Engineer: The target is the CATRA system-associated protein from Nonomuraea: MDSFDQTSGEVPALDAEATADALDVLEDLPEWELVPARWERVRDILDSLEAALRTRDPEAAREAIADLELSGPVRVTRIGTKPTVPEPEEVRDRRNRLVFSLGGDTLSDQEKDHEQPDPD

The starting antibody Fv, numbered sequentially along each chain, is: VH: QVQLVQSGGEVKKPGASVKVSCKASGYTFTKYVISWVRQAPGQGLEWMGWIHPRSGYTKYAQKVQGRVSMTIDTHTSTANMELRSLRSDDTAVYYCAKSQGKRGFFSLPAGLSVWGQGTTVTVSS VL: DVVMTQSPLSLPVTLGQPASISCRSSQSLLRRSGNTYLSWFQQRPGQSPRRLIYKASNRDSGVPDRFSGSGSGTDFTLKISRVEAEDVGVYYCMQGRNRSPTFGGGTKVEIK

This is the structural model for those sequences.
């Protein structure tokens, strides 16, 4: 699948399958506990994804989703445990904007003030 | 054409280490996770871990945690897996596998789309 | 840790007849998006595994349409509508929901 499959009219940068994959990774973030440096990387990746969606660049969007997926927590037993923290507010805010842009439902984390059809 | 070509088979003694190489071609190596999966004689498939070539991040299966190191050489498009402190039950065919094809799915959950030919490691006294 | 259980362990089949392989997971592989993270692999004798199906029902490119996957939640089925000689081998299901894949124990398909 590539962006040509969705070039008619006002189509999103990602097809329905890639959108579903993106929403799944975003849904995981609230359960993650990462060292602060890893959260800074996650924030940057979310910014890259948001920019890719805004400019309708499906290749960049898919790369950002893959990078995000791989930024998740590693197992405790690698080299020992460093202090981890849950999702920071700035990451949560970015996640909520992205979920909304992709047609997901994030209203448990923010006030609902609009309606947007879920593209599937 | 996407290919993963692995190093040749090895015979090792208990307590030794083995390093298996996996050279990738036909795609942008740094974009996709490489997983390692092994198969003991007459047994099923066992996932060992994955590494992302760009970031170097790894995740290892609990059973081999502490004995395995997965590394990347982006200059040669090669993933390496080293297993230390070998035991007889480490005798297996070791496979590398790529997470996704040319276009389509990014996700580790749907991964392992292209496999190497396998490397037989025999651990015997 | 998600445990994958396959049945049957061995499946003798007649050429030209259908075959069905079951896989059960210890927890749901369905996500809120509708994605179901179940893959099927074929390993012919002496060969590397080959992915047939991803996300429960999507056939990989080049996989014959006699192979189909179905199911959701915890129960999954791989069907071969008409078995051919080249279908002999071991079939594995795999879950990928939590980025730590686990495989079923395998089902050996052999010709009677």
């Amino acid at each position: 699948m590539d962006s040509f499959d969705q070039t008619s009219g006002e189509v999103p940068a990602l097809d329905a399958e890639a959108t579903a994959d993106a929403l799944d990774v975003l849904e995981d973030l609230p359960e993650w506990e990462l060292v602060p440096a890893r959260w800074e990387r996650v924030r940057d990746i979310l910014d890259s994804l948001e920019a890719a969606l805004r400019t309708r660049d499906p290749e960049a969007a898919r790369e950002a989703i893959a990078d995000l997926e791989l930024s998740g927590p590693v197992r405790v037993t690698r080299i020992g445990t460093k202090p981890t923290v849950p999702e920071p507010e700035e990451v949560r805010d970015r996640r909520n904007r992205l979920v909304f842009s992709l047609g997901g439902d994030t209203l448990s984390d923010q006030e609902k003030d609009h309606e947007q059809p879920d593209p599937d | 054409q996407v290919q993963l070509v692995q190093s040749g088979g090895e015979v090792k003694k208990p307590g030794a280490s083995v390093k298996v190489s996996c050279k990738a071609s036909g795609y942008t190596f740094t974009k996709y996770v490489i997983s390692w999966v092994r198969q003991a004689p007459g047994q099923g498939l066992e996932w060992m871990g994955w590494i992302h070539p760009r970031s170097g991040y790894t995740k290892y299966a609990q059973k081999v945690q502490g004995r395995v190191s997965m590394t990347i050489d982006t200059h040669t498009s090669t993933a390496n897996m080293e297993l230390r402190s070998l035991r007889s039950d480490d005798t297996a065919v070791y496979y590398c596998a790529k997470s996704q094809g040319k276009r389509g799915f990014f996700s580790l959950p749907a991964g392992l789309s292209v496999w190497g030919q396998g490397t037989t490691v025999t651990v015997s006294s | 840790d998600v445990v994958m259980t396959q049945s049957p362990l061995s499946l003798p089949v007649t050429l030209g007849q259908p075959a069905s392989i079951s896989c059960r997971s210890s927890q749901s592989l369905l996500r809120r998006s509708g994605n179901t993270y179940l893959s099927w692999f074929q390993q012919r004798p002496g060969q590397s595994p080959r992915r047939l199906i991803y996300k429960a029902s999507n056939r990989d490119s080049g996989v014959p349409d006699r192979f189909s996957g179905s199911g959701s939640g915890t129960d999954f089925t791989l069907k071969i509508s008409r078995v051919e000689a080249e279908d002999v081998g071991v079939y594995y299901c795999m879950q990928g929901r939590n980025r730590s894949p686990t495989f079923g124990g395998g089902t050996k398909v052999e010709i009677k």

Analyst: Every structure and outcome here is predicted by computer, not measured.

Engineer: What does R to S at position 31 of VL do?

Analyst: It scores below the starting design. VL R31, in CDR-L1, forms salt bridges with target E27 and D28, rests against D24 and hydrogen-bonds to its backbone. Serine has no reliable modelled placement, but it probably lacks the reach and charge to serve this acidic patch.

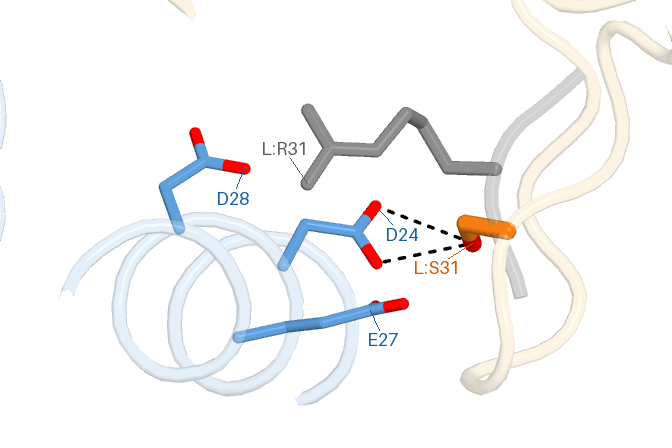
R to S at VL position 31, with the old side chain gray, the new one orange, and target D24, E27 and D28 blue. Here and below, any dashes link polar atoms that lie close in one sampled model; some don't hold up in repeat predictions, and the text doesn't count them.

Engineer: And R to H at the same position?

Analyst: The calculation disfavors that too. Its pose is uncertain, so I can only infer that histidine, shorter and mostly neutral, cannot replace arginine's salt bridges.

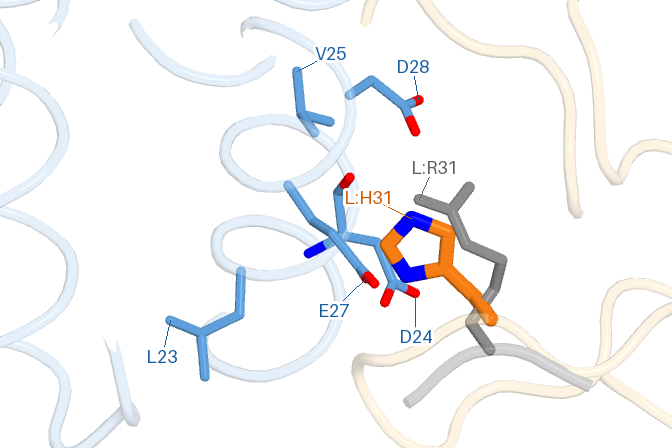
R to H at VL position 31, overlaid on the earlier pose, with target L23, D24, V25, E27 and D28.

Engineer: What about R to M there?

Analyst: It underperforms in silico, again without a dependable pose. Methionine is long and flexible but uncharged. All three replacements give up a firm positive charge, which suggests that length alone is insufficient. The starting sequence remains the working design.

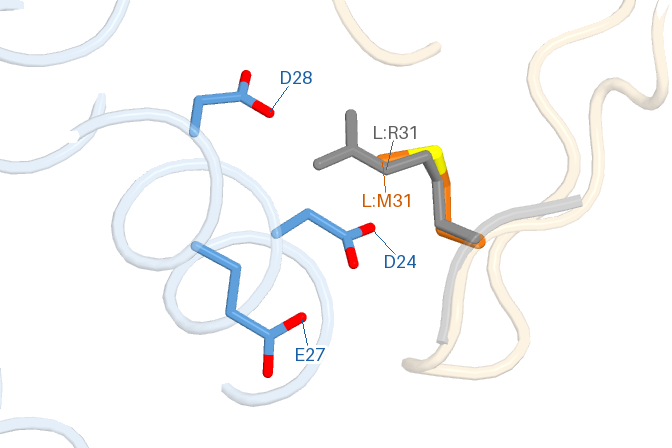
R to M at VL position 31, with target D24, E27 and D28.

Engineer: How does G to K at position 104 of VH fare, together with S to K at position 33 of VL?

Analyst: The pair scores below the working design. VH G104, in CDR-H3, only grazes target R62, while VL S33 sits against target A20 and hydrogen-bonds to D24. Neither lysine can be placed with confidence. One might be repelled by R62 and the other might crowd a snug site, but their effects cannot be separated.

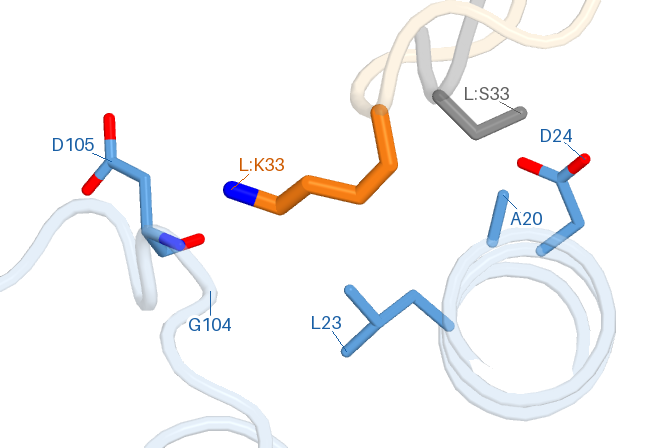
S to K at VL position 33, with target residues including A20, L23 and D24.

Engineer: What about S to R at position 55 with K to Y at position 59, both in VH?

Analyst: That design scores far above the working design and replaces it. In CDR-H2, S55 has no consistent partner, whereas R55 forms a salt bridge with target D67, despite lying near target R41. VH K59 puts a positive charge beside target R75; Y59 instead lies against V74 and R75 and hydrogen-bonds to the latter.

The binder also shifts. VL R32 gains backbone hydrogen bonds to target D24 and E27, and VL S33 gains one to D24. Meanwhile, VH K31 loses its salt bridge to target E63, and VH Y57 and F106 leave target R38 and I65, respectively. Adding an attraction and removing a repulsion plausibly both help, but neither mutation can take the credit alone.

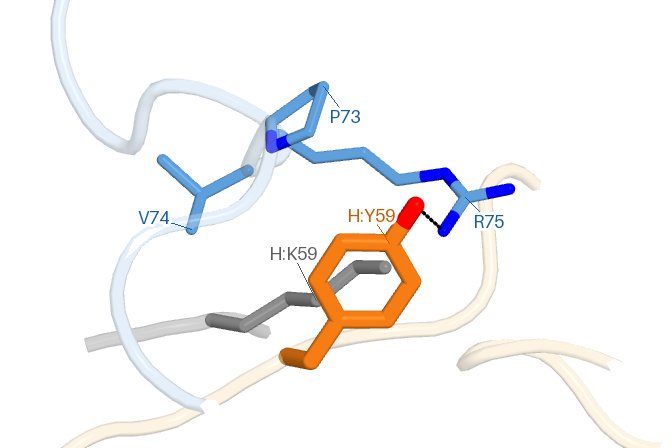
K to Y at VH position 59, with target P73, V74 and R75.

Engineer: What happens with S to G at position 33 of VL?

Analyst: It is disfavored by the calculation. Glycine keeps the backbone hydrogen bond to target D24 but gives up serine's side-chain bond to D24 and its contact with A20. VL N35 gains hydrogen bonds to target D21 and D24, while VH Y57 loses contact with target L70. The small hydroxyl side chain seems worth keeping.

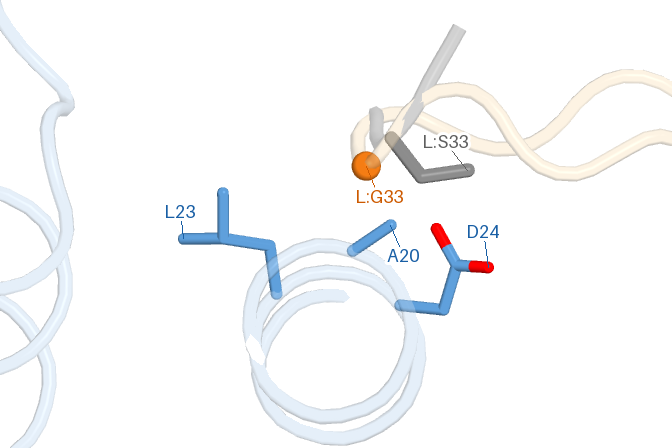
S to G at VL position 33, with target A20, L23 and D24.

Engineer: And R to Y at position 103 of VH, with S to L at position 100 of VL?

Analyst: Together they underperform in silico. VH R103 only brushes target E17 and D21, and tyrosine settles against E17. VL S100, in CDR-L3, lightly touches target R75, while leucine finds no lasting partner. VL N35 and K55 gain polar contacts, but the backbone hydrogen bonds of VL R32 and S33 disappear. That loss may matter, though I cannot assign it to either mutation.

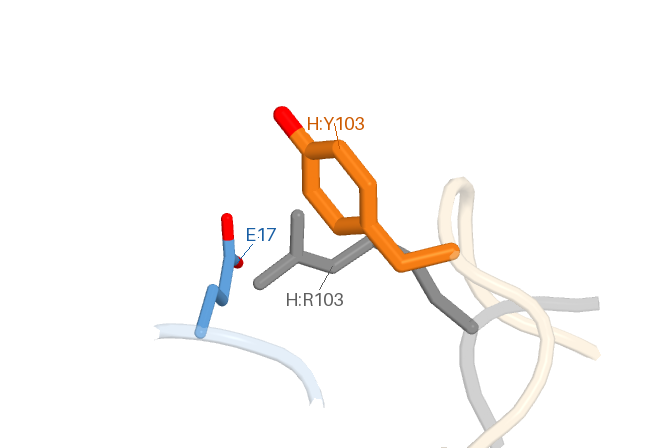
R to Y at VH position 103, with the old binder overlaid on the new pose and target E17 shown.

Engineer: How about Y to R at position 57 of VH?

Analyst: It scores about level with the working design, so tyrosine stays. Both side chains lie against target L70. Arginine adds hydrogen bonds to the backbone of L70 and G72, but also approaches target R38, and that repulsion may cancel the benefit.

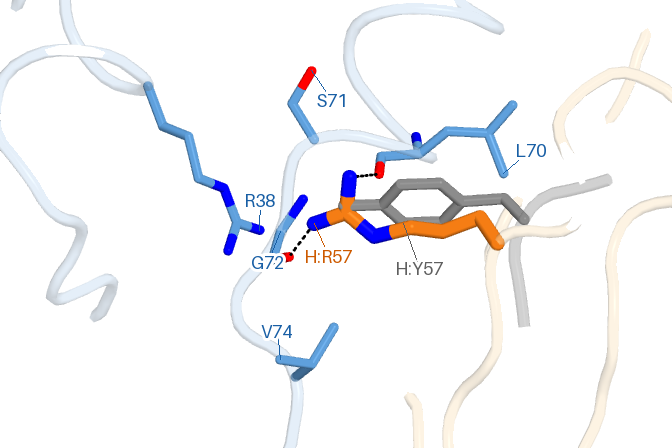
Y to R at VH position 57, with target R38, L70, S71, G72 and V74.

Engineer: What does Y to V at position 59 of VH do?

Analyst: The calculation disfavors it. Valine still touches target V74 but loses tyrosine's packing and hydrogen bond with R75. The pose moves, adding CDR-H3 contacts with target E69 while breaking the backbone bonds of VL R32. Valine is probably too short to engage R75.

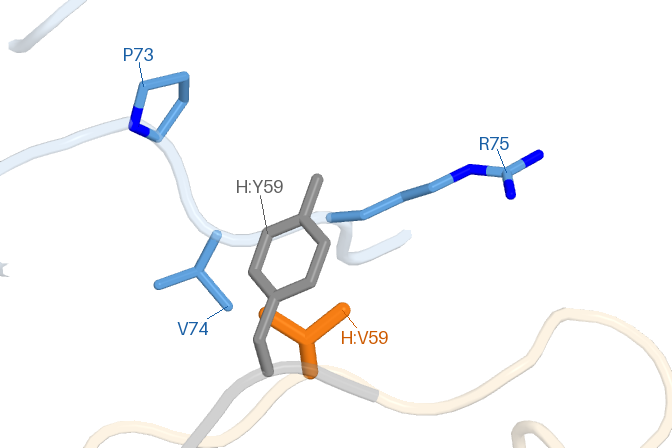
Y to V at VH position 59, with target P73, V74 and R75.

Engineer: And N to D at position 35 of VL?

Analyst: This design scores below the working design. The CDR-L1 asparagine makes only glancing contact with target A20. Aspartate has nearly the same shape but brings a negative charge close to target D24, so repulsion is the likely cost.

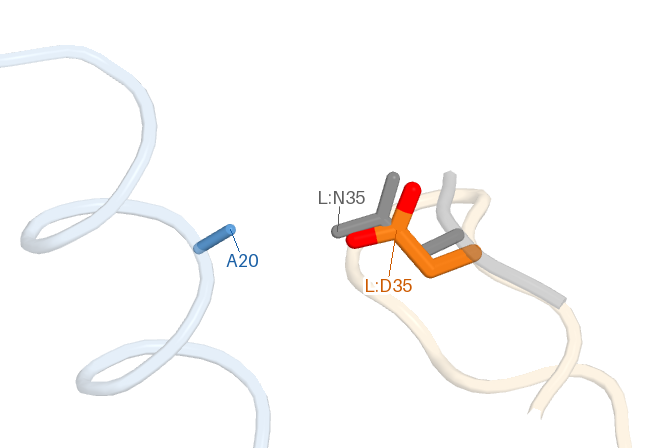
N to D at VL position 35, with target A20.

Engineer: What about K to D at position 31 of VH?

Analyst: It outperforms the working design in silico and is carried forward. Neither lysine nor aspartate holds a steady target contact at this CDR-H1 position, since the original salt bridge to target E63 is already gone. The contacts do not explain the gain.

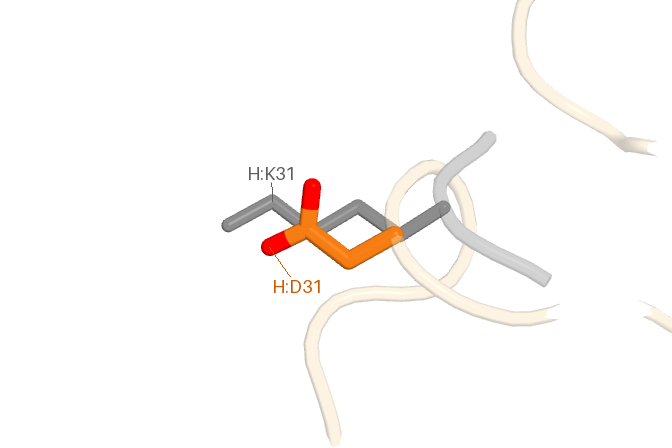
K to D at VH position 31, with no target residue near enough to draw.

Engineer: How does Y to R at position 59 of VH fare?

Analyst: It scores far below the new working design. Tyrosine rests against target R75, whereas arginine merely skims P73. The binder shifts, and VH F106 comes away from target D24 and V25. Like valine, arginine gives up the ring's contact with R75, and its positive charge may suit that neighbor especially poorly.

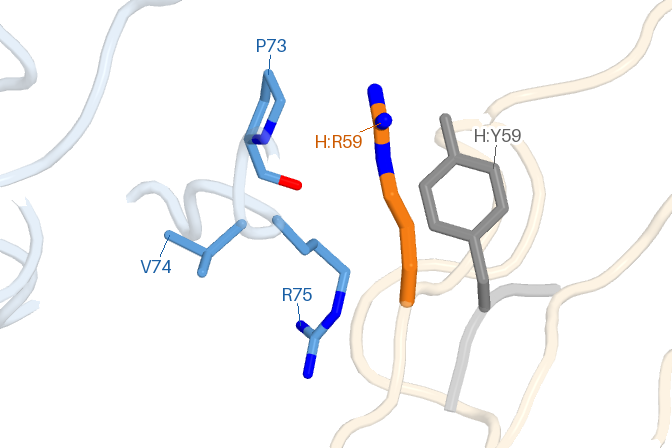
Y to R at VH position 59, with target P73, V74 and R75.

Engineer: And F to H at position 105 of VH?

Analyst: It underperforms in silico. This CDR-H3 phenylalanine lies against target E69, while histidine, in a shifted pose, hardly reaches E17 and D21. Neighboring VH F106 also loses target V25. The larger, less polar ring may seat the loop better.

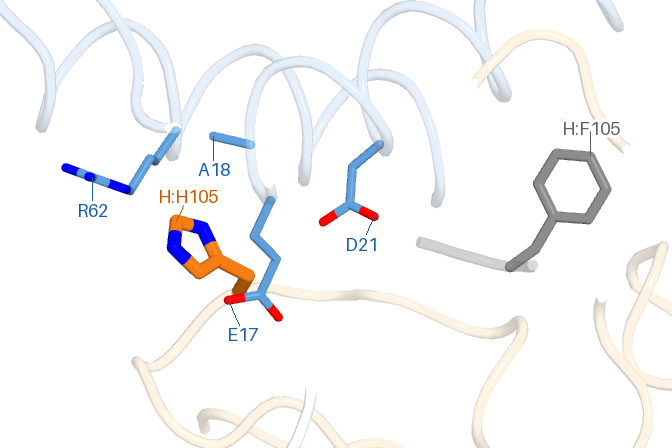
F to H at VH position 105, with the old binder overlaid on the new pose and target E17, A18, D21 and R62 shown.

Engineer: What happens with R to L at position 32 of VL?

Analyst: The calculation favors it, and it joins the working design. Arginine touches target L23 and E27 and forms a salt bridge with D109. Leucine gives up that bridge, keeps both contacts and the backbone hydrogen bonds to D24 and E27, and adds target V99 and L107. VL Y37 loses some packing against D24. Target L23, V99 and L107 appear to offer a hydrophobic patch that suits leucine better than a charged group.

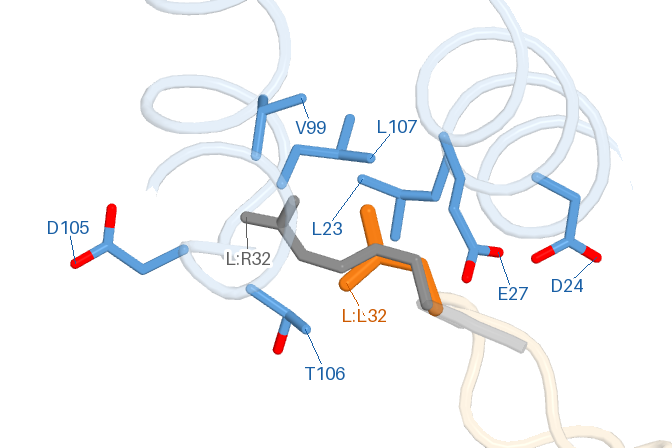
R to L at VL position 32, with target residues including L23, D24, E27, V99 and L107.

Engineer: Which design is best overall?

Analyst: It carries K to D at position 31, S to R at position 55 and K to Y at position 59 in VH, plus R to L at position 32 in VL. It scores far above the start, and its interface is confidently predicted.

Its sequence is: VH: QVQLVQSGGEVKKPGASVKVSCKASGYTFTDYVISWVRQAPGQGLEWMGWIHPRRGYTYYAQKVQGRVSMTIDTHTSTANMELRSLRSDDTAVYYCAKSQGKRGFFSLPAGLSVWGQGTTVTVSS VL: DVVMTQSPLSLPVTLGQPASISCRSSQSLLRLSGNTYLSWFQQRPGQSPRRLIYKASNRDSGVPDRFSGSGSGTDFTLKISRVEAEDVGVYYCMQGRNRSPTFGGGTKVEIK

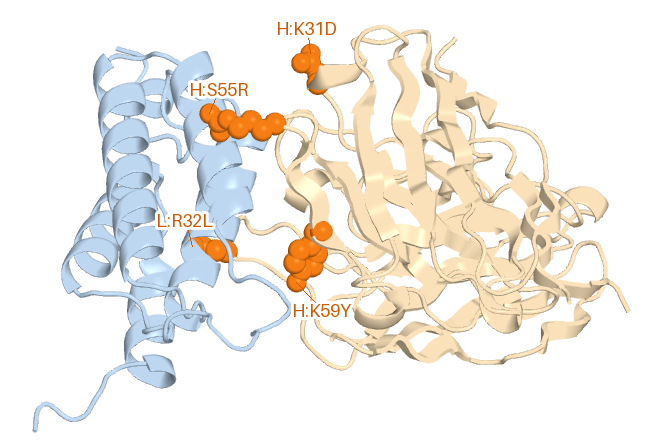
The whole final complex, with the target pale blue, the binder pale orange and side chains that differ from the start as orange spheres.

Engineer: What does this target want from a binder?

Analyst: The predictions favor positive charges placed directly against its acidic helices: VL R31 at target E27 and D28, VH R54 at E63 and D67, and VH R55 at D67. Around target D24, they favor hydrogen bonds from the CDR-L1 backbone and a small hydroxyl side chain at VL 33.

Elsewhere they favor aromatic or hydrophobic groups: tyrosine at VH 59 against target R75, phenylalanine at VH 105 against E69, and leucine at VL 32 against L23, V99 and L107. In the final model, VH F106 covers target D24 and V25, while VH W50, H52 and Y57 surround L70, with arginine tolerated at VH 57. Aspartate is preferred over lysine at VH 31, for no evident reason.

The calculation disfavors removing the charge at VL 31, stripping the side chain from VL 33, putting an acid at VL 35 or using histidine at VH 105. It also disfavors replacing the tyrosine at VH 59, especially with arginine. Although this target is acidic, positive charge appears to help only where the neighboring residues suit it.